This site on a bacterial dihydrofolate reductase poses a mixed chemical problem. Methionines and aromatic rings lie among lysines, an arginine and glutamates, largely on loops, so a binder must cover greasy surface without burying unpartnered charges.

Target sequence: MNISLIAAMGKNRVIGKDNKMMWHLPLEFKHFKELTTGHCIVLGRKNYESIGRLLPNRTNIIVTRNKDYHVEGAIIVNSLEAAIDYAKTHDEKELFITGGGEIYRQALLKAKKIYLTEVDFDEPGDVYFPQIDETQYSIKKLKEEPASEKNPLAWKAYLLERR

Starting nanobody sequence: QVQLVESGGALVQPGGSLRLSCAASGFTVSSGLMRWYRQAPGKEREWVAGMGYFEEPDSYEDSVKGRFTISRDDARNTVYLQMNSLKPEDTAVYYCNVVYRREYWGQGTQVTVSS

Predicted starting complex, target first:
């Protein structure tokens, strides 16, 4: 089973502020949906609560230390390792780590792939994607989208594969 | 520049109805993630309703489900909040909100439900 990170970040690596979406980029969300549909996804409790719902057509694995936490239709685990074990025992071929910042930091060295979108956004936030040593990865541009009415911030999506 | 201007707040009797409007400029409302919030005196601002986008339905806070309806008029570039069966607990300043290239807020409109 392969582990992949998937994230969209600003030019300053920002990924969130006040547990809220910092931008509205439907075409970038479509890219995320296309990559993750049919797979297990792993997200922290705060990240789930900021989304406010389960993502359909994916197995949602929520990481929390609160053993009484329950969401109908989700898999609740108490660690990243437990999420990985769940995905392995359920025949997952590619597990996606979808955030937030703490879960990305824990998973970084375990992941073979990083699907990373750089958004043309540099305002400060309170959650950031971990720094990456790019010399450890081959880098391929997958797509890009210029700024327009329906895509208010330009972005470029990359695949980073660990050498 | 993105601007949001709310209107339609008023004093109404319990059980009454109001329609709030949020006139938008600087972007097309269909391209933003449009939401309504409210803030009662002495309380934190709370989310009330949100327009769905892509395949998602419109969403509502539990205490307003079935009473409030969010809607959009693309020709007027305006978002509405239809509020029916109003209760004293609905008394608040109501704010229009959008996430587009960043988050923007309106100045708010006062709704008061009292006899």
């Amino acid at each position: 089973m392969n582990i992949s990170l998937i994230a969209a970040m600003g030019k300053n690596r920002v990924i969130g502020k006040d547990n809220k979406m910092m931008w509205h980029l439907p075409l970038e969300f479509k890219h995320f949906k296309e990559l993750t549909t049919g797979h297990c996804i792993v997200l922290g409790r705060k990240n789930y609560e900021s989304i406010g719902r389960l993502l359909p057509n994916r197995t949602n694995i929520i990481v929390t230390r609160n053993k009484d936490y329950h969401v109908e239709g989700a898999i609740i685990v108490n660690s990243l390792e437990a999420a990985i074990d769940y995905a392995k025992t359920h025949d997952e071929k590619e597990l996606f780590i979808t955030g937030g910042g703490e879960i990305y930091r824990q998973a970084l060295l375990k992941a073979k792939k990083i699907y990373l979108t750089e958004v043309d956004f540099d305002e400060p936030g309170d959650v950031y994607f971990p720094q990456i040593d790019e010399t450890q990865y081959s880098i391929k541009k997958l797509k890009e989208e210029p700024a327009s009415e329906k895509n208010p911030l330009a972005w470029k999506a990359y695949l980073l594969e660990r050498r | 520049q993105v601007q949001l201007v709310e209107s339609g707040g008023a004093l109404v009797q319990p059980g009454g109805s109001l329609r709030l409007s949020c006139a938008a400029s600087g972007f097309t409302v269909s391209s933003g993630l449009m939401r309504w919030y409210r803030q009662a005196p002495g309380k934190e601002r709370e989310w009330v309703a949100g327009m769905g986008y892509f395949e998602e339905p419109d969403s509502y806070e539990d205490s307003v489900k079935g009473r409030f309806t969010i809607s959009r008029d693309d020709a007027r570039n305006t978002v509405y909040l239809q509020m029916n069966s109003l209760k004293p607990e609905d008394t608040a300043v109501y704010y229009c909100n959008v996430v587009y290239r960043r988050e923007y807020w309106g100045q708010g409109t006062q709704v008061t439900v009292s006899s």

Numbering runs sequentially along each chain, without an antibody scheme. All structures and outcomes here are computed predictions, not measurements. Each step swaps binder residues in the baseline, the best design so far.

## Step 1: Positions 33 and 100

Leu33Met/Tyr100Ser changes a CDR1 leucine resting on target His24 and a CDR3 tyrosine that meets target Pro152 and hydrogen-bonds to the His24 and Glu149 backbones. The pair is predicted to be severely damaging. No reliable pose emerges; serine probably cannot reach as tyrosine does, though methionine may contribute.

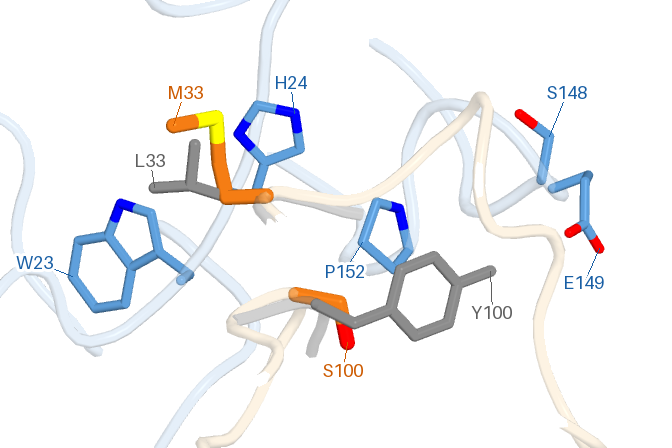
Leu33Met/Tyr100Ser on the baseline pose near target His24, Glu149 and Pro152, with old side chains gray, new ones orange and the target blue. The close-ups each come from a single predicted structure, whose polar contacts are dashed; a bond that most other predictions lack is treated as absent in the text.

## Step 2: Position 56

Glu56Trp replaces a CDR2 glutamate salt-bridged to target Arg53. The variant ranks worse, and the model cannot place it with confidence. In this baseline's pose, the charge pair may be worth more than a large ring.

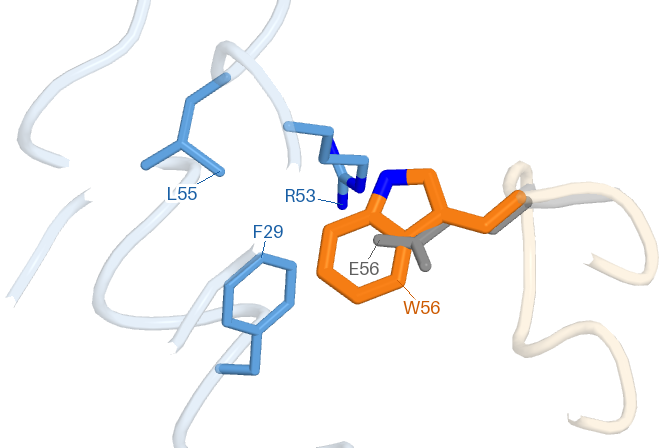
Glu56Trp on the baseline pose, beside target Phe29, Arg53 and Leu55.

## Step 3: Positions 31 and 54

Ser31Tyr/Phe54Tyr alters a serine grazing target His24, Glu149 and Lys150, and a phenylalanine against target Lys33. A predicted gain makes this the baseline. Tyr31 lies against target Glu149 and Lys150, while Tyr54 spans target Phe29, Lys30 and Lys33. Tyrosine plausibly suits these long, charged side chains, covering their carbons while offering a polar tip, but neither swap is isolated.

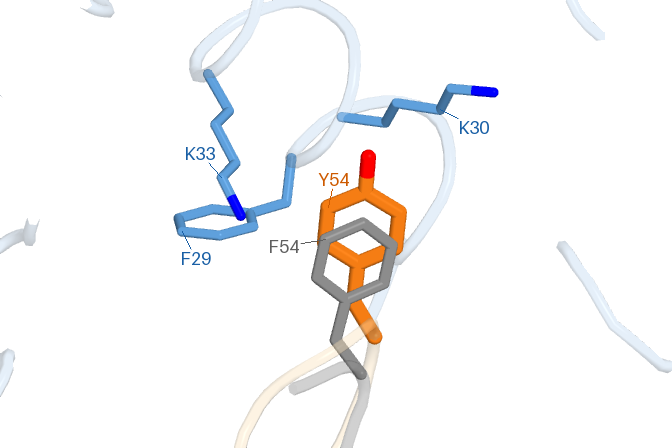
Phe54Tyr beside target Phe29, Lys30 and Lys33.

## Step 4: Position 99

Val99Tyr enlarges a CDR3 residue touching target Trp23 and His24. It is expected to enhance affinity and is carried forward. The pose shifts, and Tyr99 meets target Met22 and Phe121, nonpolar partners that likely reward its ring. Binder Leu33 moves from target His24 to Met21, Met22 and Trp23, and binder Glu56 loses its salt bridge to target Arg53.

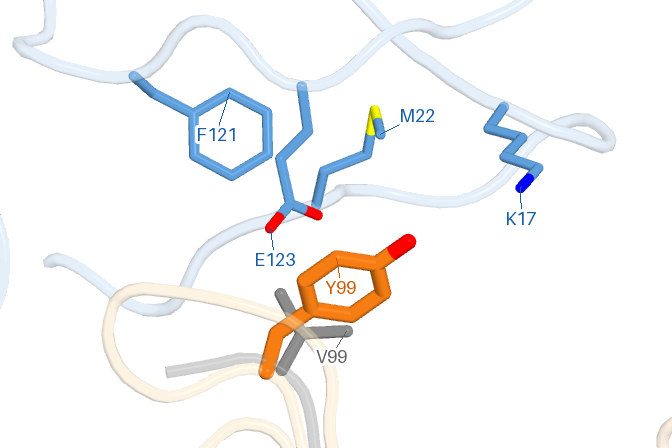
Val99Tyr near target Met22 and Phe121, with the old binder laid onto the new pose.

## Step 5: Positions 32 and 100

Gly32Leu/Tyr100Phe adds bulk where glycine skims target His24 and removes the hydroxyl from the tyrosine bonded to the target's Glu149 backbone. The design is far less likely to bind, by the model, and its placement is uncertain. Crowding, the missing hydrogen bond, or both could be responsible.

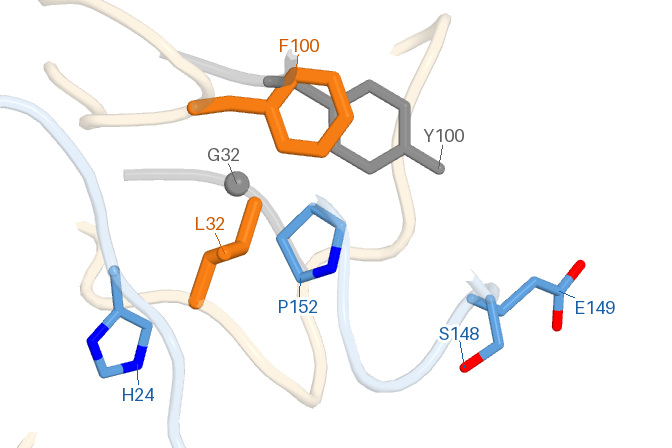
Gly32Leu/Tyr100Phe near target His24, Glu149 and Pro152.

## Step 6: Positions 35 and 102

Arg35Thr/Arg102Leu removes two arginines. The first lies along target Lys20 and hydrogen-bonds to the Met21 backbone; the second now only brushes target Glu123. The predicted loss is large, with no dependable pose. Threonine is probably too short for the backbone bond, and leucine cannot complement an acid.

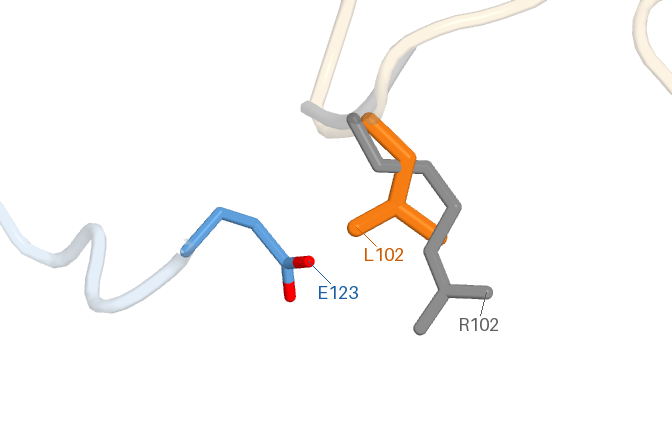
Arg102Leu beside target Glu123.

## Step 7: Positions 33 and 101

In Leu33Ile/Arg101Asn, the leucine contacts target Met21, Met22 and Trp23, while the arginine rests on target Pro152 and bonds to the Ser148 and Pro152 backbones. This ranks much worse, leaving the complex unresolved. Asparagine may lack the reach for those bonds, although the swaps are not separated.

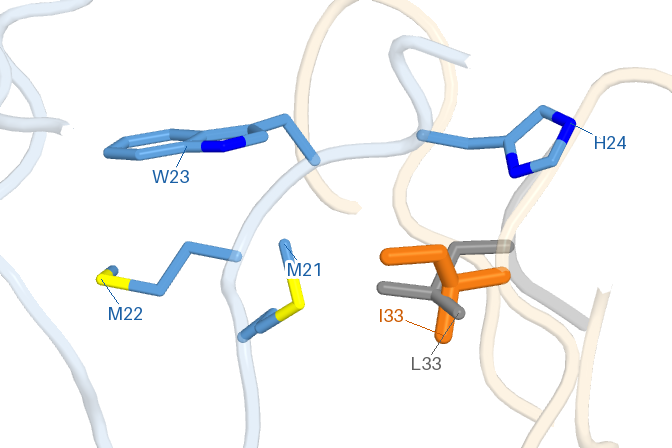
Leu33Ile beside target Met21, Met22, Trp23 and His24.

## Step 8: Positions 31 and 101

Tyr31Trp/Arg101Val enlarges the ring against target Glu149 and Lys150 and replaces the arginine bonded to the target's Ser148 and Pro152 backbones. It is expected to reduce affinity sharply, and no trustworthy pose results. Valine's side chain cannot donate hydrogen bonds, which may matter; tryptophan's share is unknown.

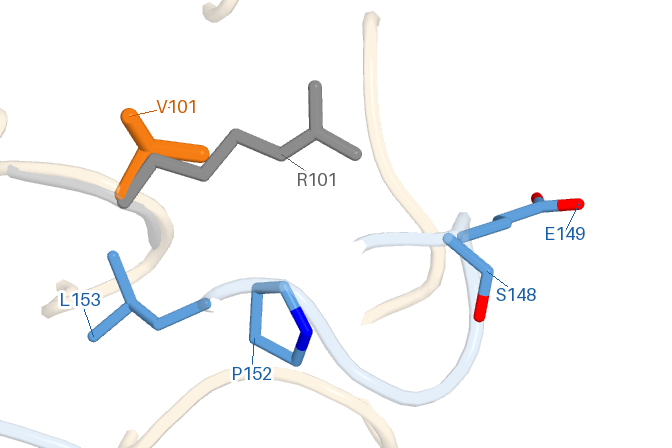
Arg101Val on the baseline pose, near target Ser148, Glu149, Pro152 and Leu153.

## Step 9: Position 100

Tyr100Val acts alone on the residue that covers target Pro152 and bonds to the Glu149 backbone. The swap is predicted to be highly damaging, and the model settles on no clear arrangement. This isolates Tyr100 as important, probably for its ring, its hydroxyl or both.

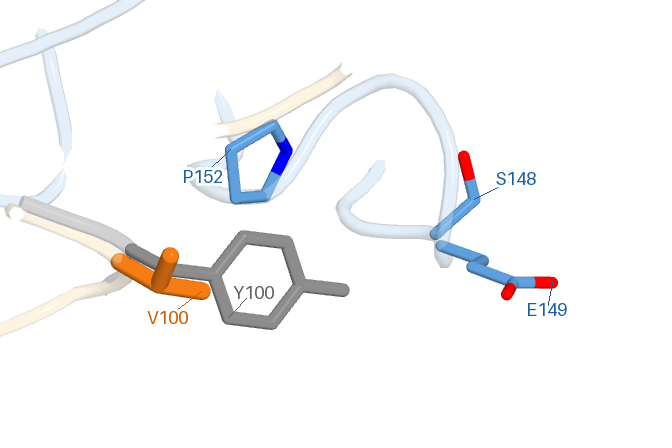
Tyr100Val on the baseline pose, near target Ser148, Glu149 and Pro152.

## Step 10: Positions 32 and 99

Gly32Thr/Tyr99Val changes the glycine near target His24 and withdraws the ring from target Met22 and Phe121. A large predicted loss follows, without a credible pose. Valine undoes the gain of step 4, but the step 3 design docked with valine here, suggesting that threonine adds its own penalty.

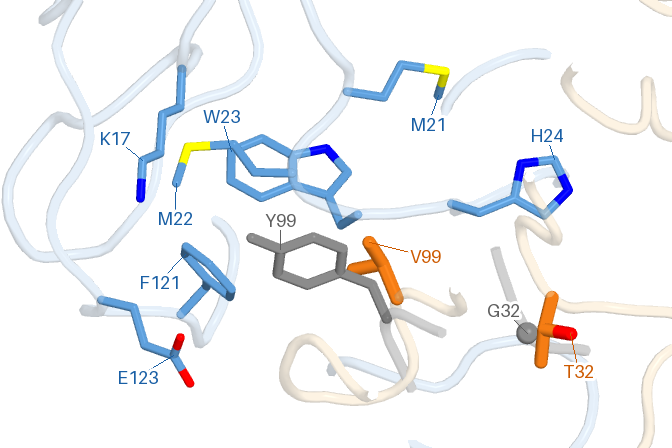
Gly32Thr/Tyr99Val near target Met22, His24 and Phe121.

## Step 11: Positions 31 and 33

Tyr31His/Leu33Lys shrinks the ring against target Glu149 and Lys150 and puts a charge where leucine meets target Met21, Met22 and Trp23. By the model, binding becomes much less likely and the orientation doubtful. Lysine plausibly suits this greasy patch poorly, and histidine may cover less surface.

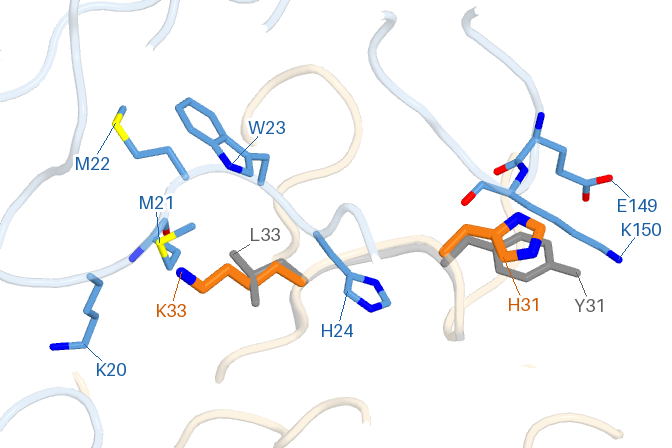
Tyr31His/Leu33Lys on the baseline pose, near target Met21, Trp23, Glu149 and Lys150.

## Step 12: Positions 33 and 56

Leu33Ile/Glu56Trp revisits the leucine on target Met21, Met22 and Trp23, and the glutamate, now only just reaching target Arg53. The combination is predicted to be advantageous and becomes the baseline. Ile33 contacts target Met21, Trp23 and His24, while Trp56 lies among target Phe29, Ile51, Arg53 and Leu55. Binder Tyr53 gains target Met21, and binder Tyr54 leaves target Lys33, gaining His24 and a bond to the Leu25 backbone.

Both swaps appeared in earlier losses. Unlike in step 2, there is no salt bridge to sacrifice, which may let the nonpolar contacts pay off. Isoleucine's acceptance here also points toward Arg101Asn as the trouble in step 7.

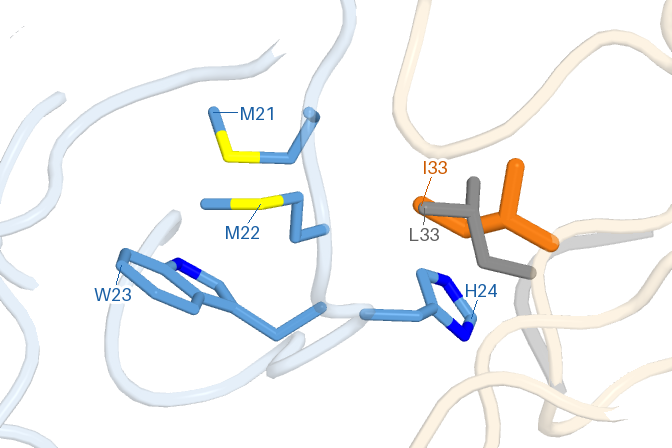
Leu33Ile beside target Met21, Met22, Trp23 and His24.

## Step 13: Positions 54 and 101

Tyr54Ser/Arg101Leu removes a ring touching target His24, Leu25, Pro26 and Phe29, along with the arginine on target Pro152. Both hydrogen-bond to target backbone. The variant ranks far worse and cannot be placed reliably. Serine likely leaves a gap, and leucine's side chain offers no donor.

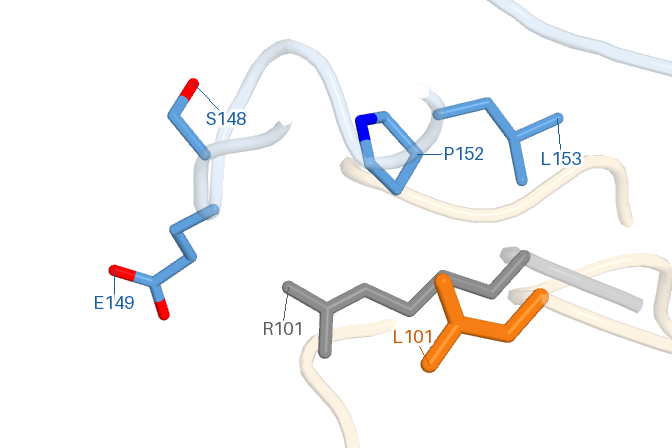
Arg101Leu near target Ser148, Glu149, Pro152 and Leu153.

## Step 14: Positions 99 and 100

Tyr99Arg/Tyr100Phe changes the tyrosine on target Met22 and Phe121 and its neighbor, bonded to the target's Glu149 backbone. Affinity is expected to fall steeply, and the pose is indeterminate. A charge on nonpolar surface and a missing hydroxyl are both plausible causes.

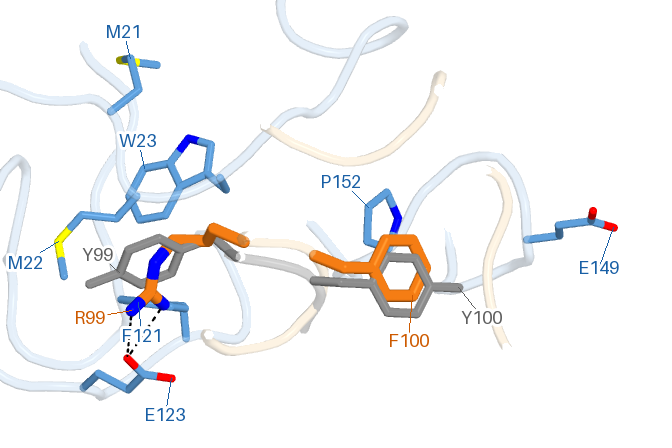
Tyr99Arg/Tyr100Phe near target Met22, Phe121, Glu149 and Pro152.

## Step 15: Positions 32 and 102

Gly32Asn/Arg102Asn replaces the glycine skimming target His24 and an arginine now salt-bridged to target Glu123. The result is a large predicted loss, though a pose survives. Asn32 grazes target His24 and Pro152, and Asn102 touches target Glu123 without the charge pair. Binder Ile33 loses target Met21 and Trp23, and binder Tyr100 loses its backbone partner. New contacts from binder Tyr54 to target Met21 and binder Arg101 to target Leu153 apparently do not compensate.

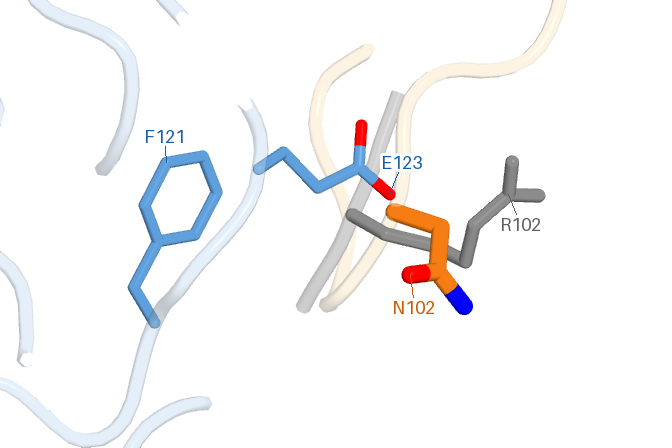
Arg102Asn near target Phe121 and Glu123.

## Step 16: Positions 33 and 56

Ile33Leu/Trp56Tyr changes the isoleucine on target Met21, Trp23 and His24, and the tryptophan among target Phe29, Ile51, Arg53 and Leu55. The design is more likely to bind, by the model, and is kept. Leu33 retains target Met21 and Trp23, Tyr56 retains Phe29, Ile51 and Leu55, and binder Pro57 gains target Gly52. The smaller ring may let CDR2 settle closer, though the contacts cannot apportion the credit.

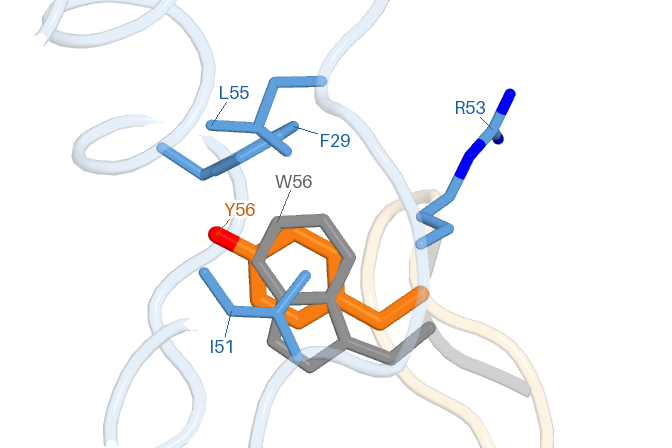
Trp56Tyr among target Phe29, Ile51, Arg53 and Leu55.

## What the target wants

The best design, from step 16, carries Ser31Tyr/Phe54Tyr/Glu56Tyr/Val99Tyr. It ranks far better than the start, with a confidently predicted interface.

Final sequence: QVQLVESGGALVQPGGSLRLSCAASGFTVSYGLMRWYRQAPGKEREWVAGMGYYEYPDSYEDSVKGRFTISRDDARNTVYLQMNSLKPEDTAVYYCNVYYRREYWGQGTQVTVSS

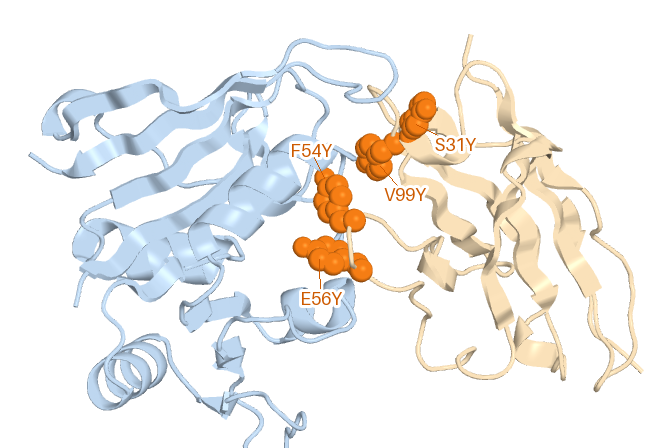
The final complex, target pale blue and binder pale orange, with side chains that differ from the start as orange spheres.

The predictions favor aromatic coverage at several binder positions: Tyr99 on target Met22 and Phe121, Tyr56 on target Phe29, Ile51 and Leu55, Tyr54 along target His24 to Pro26, and Tyr31 on target Glu149 and Lys150. Binder position 33 suits leucine or, in the right context, isoleucine against target Met21 and Trp23.

They also favor keeping long polar side chains. Binder Tyr100, Arg101 and Arg35 hydrogen-bond to target backbone, while binder Arg102 pairs with target Glu123 and binder Glu55 with target Lys33.

The swaps to avoid, by the model, are those that shorten these anchors, enlarge binder Gly32, or put charge at binder positions 33 and 99. Most of that evidence comes from paired swaps; the single swaps at 99 and 100 give the clearest support for tyrosine.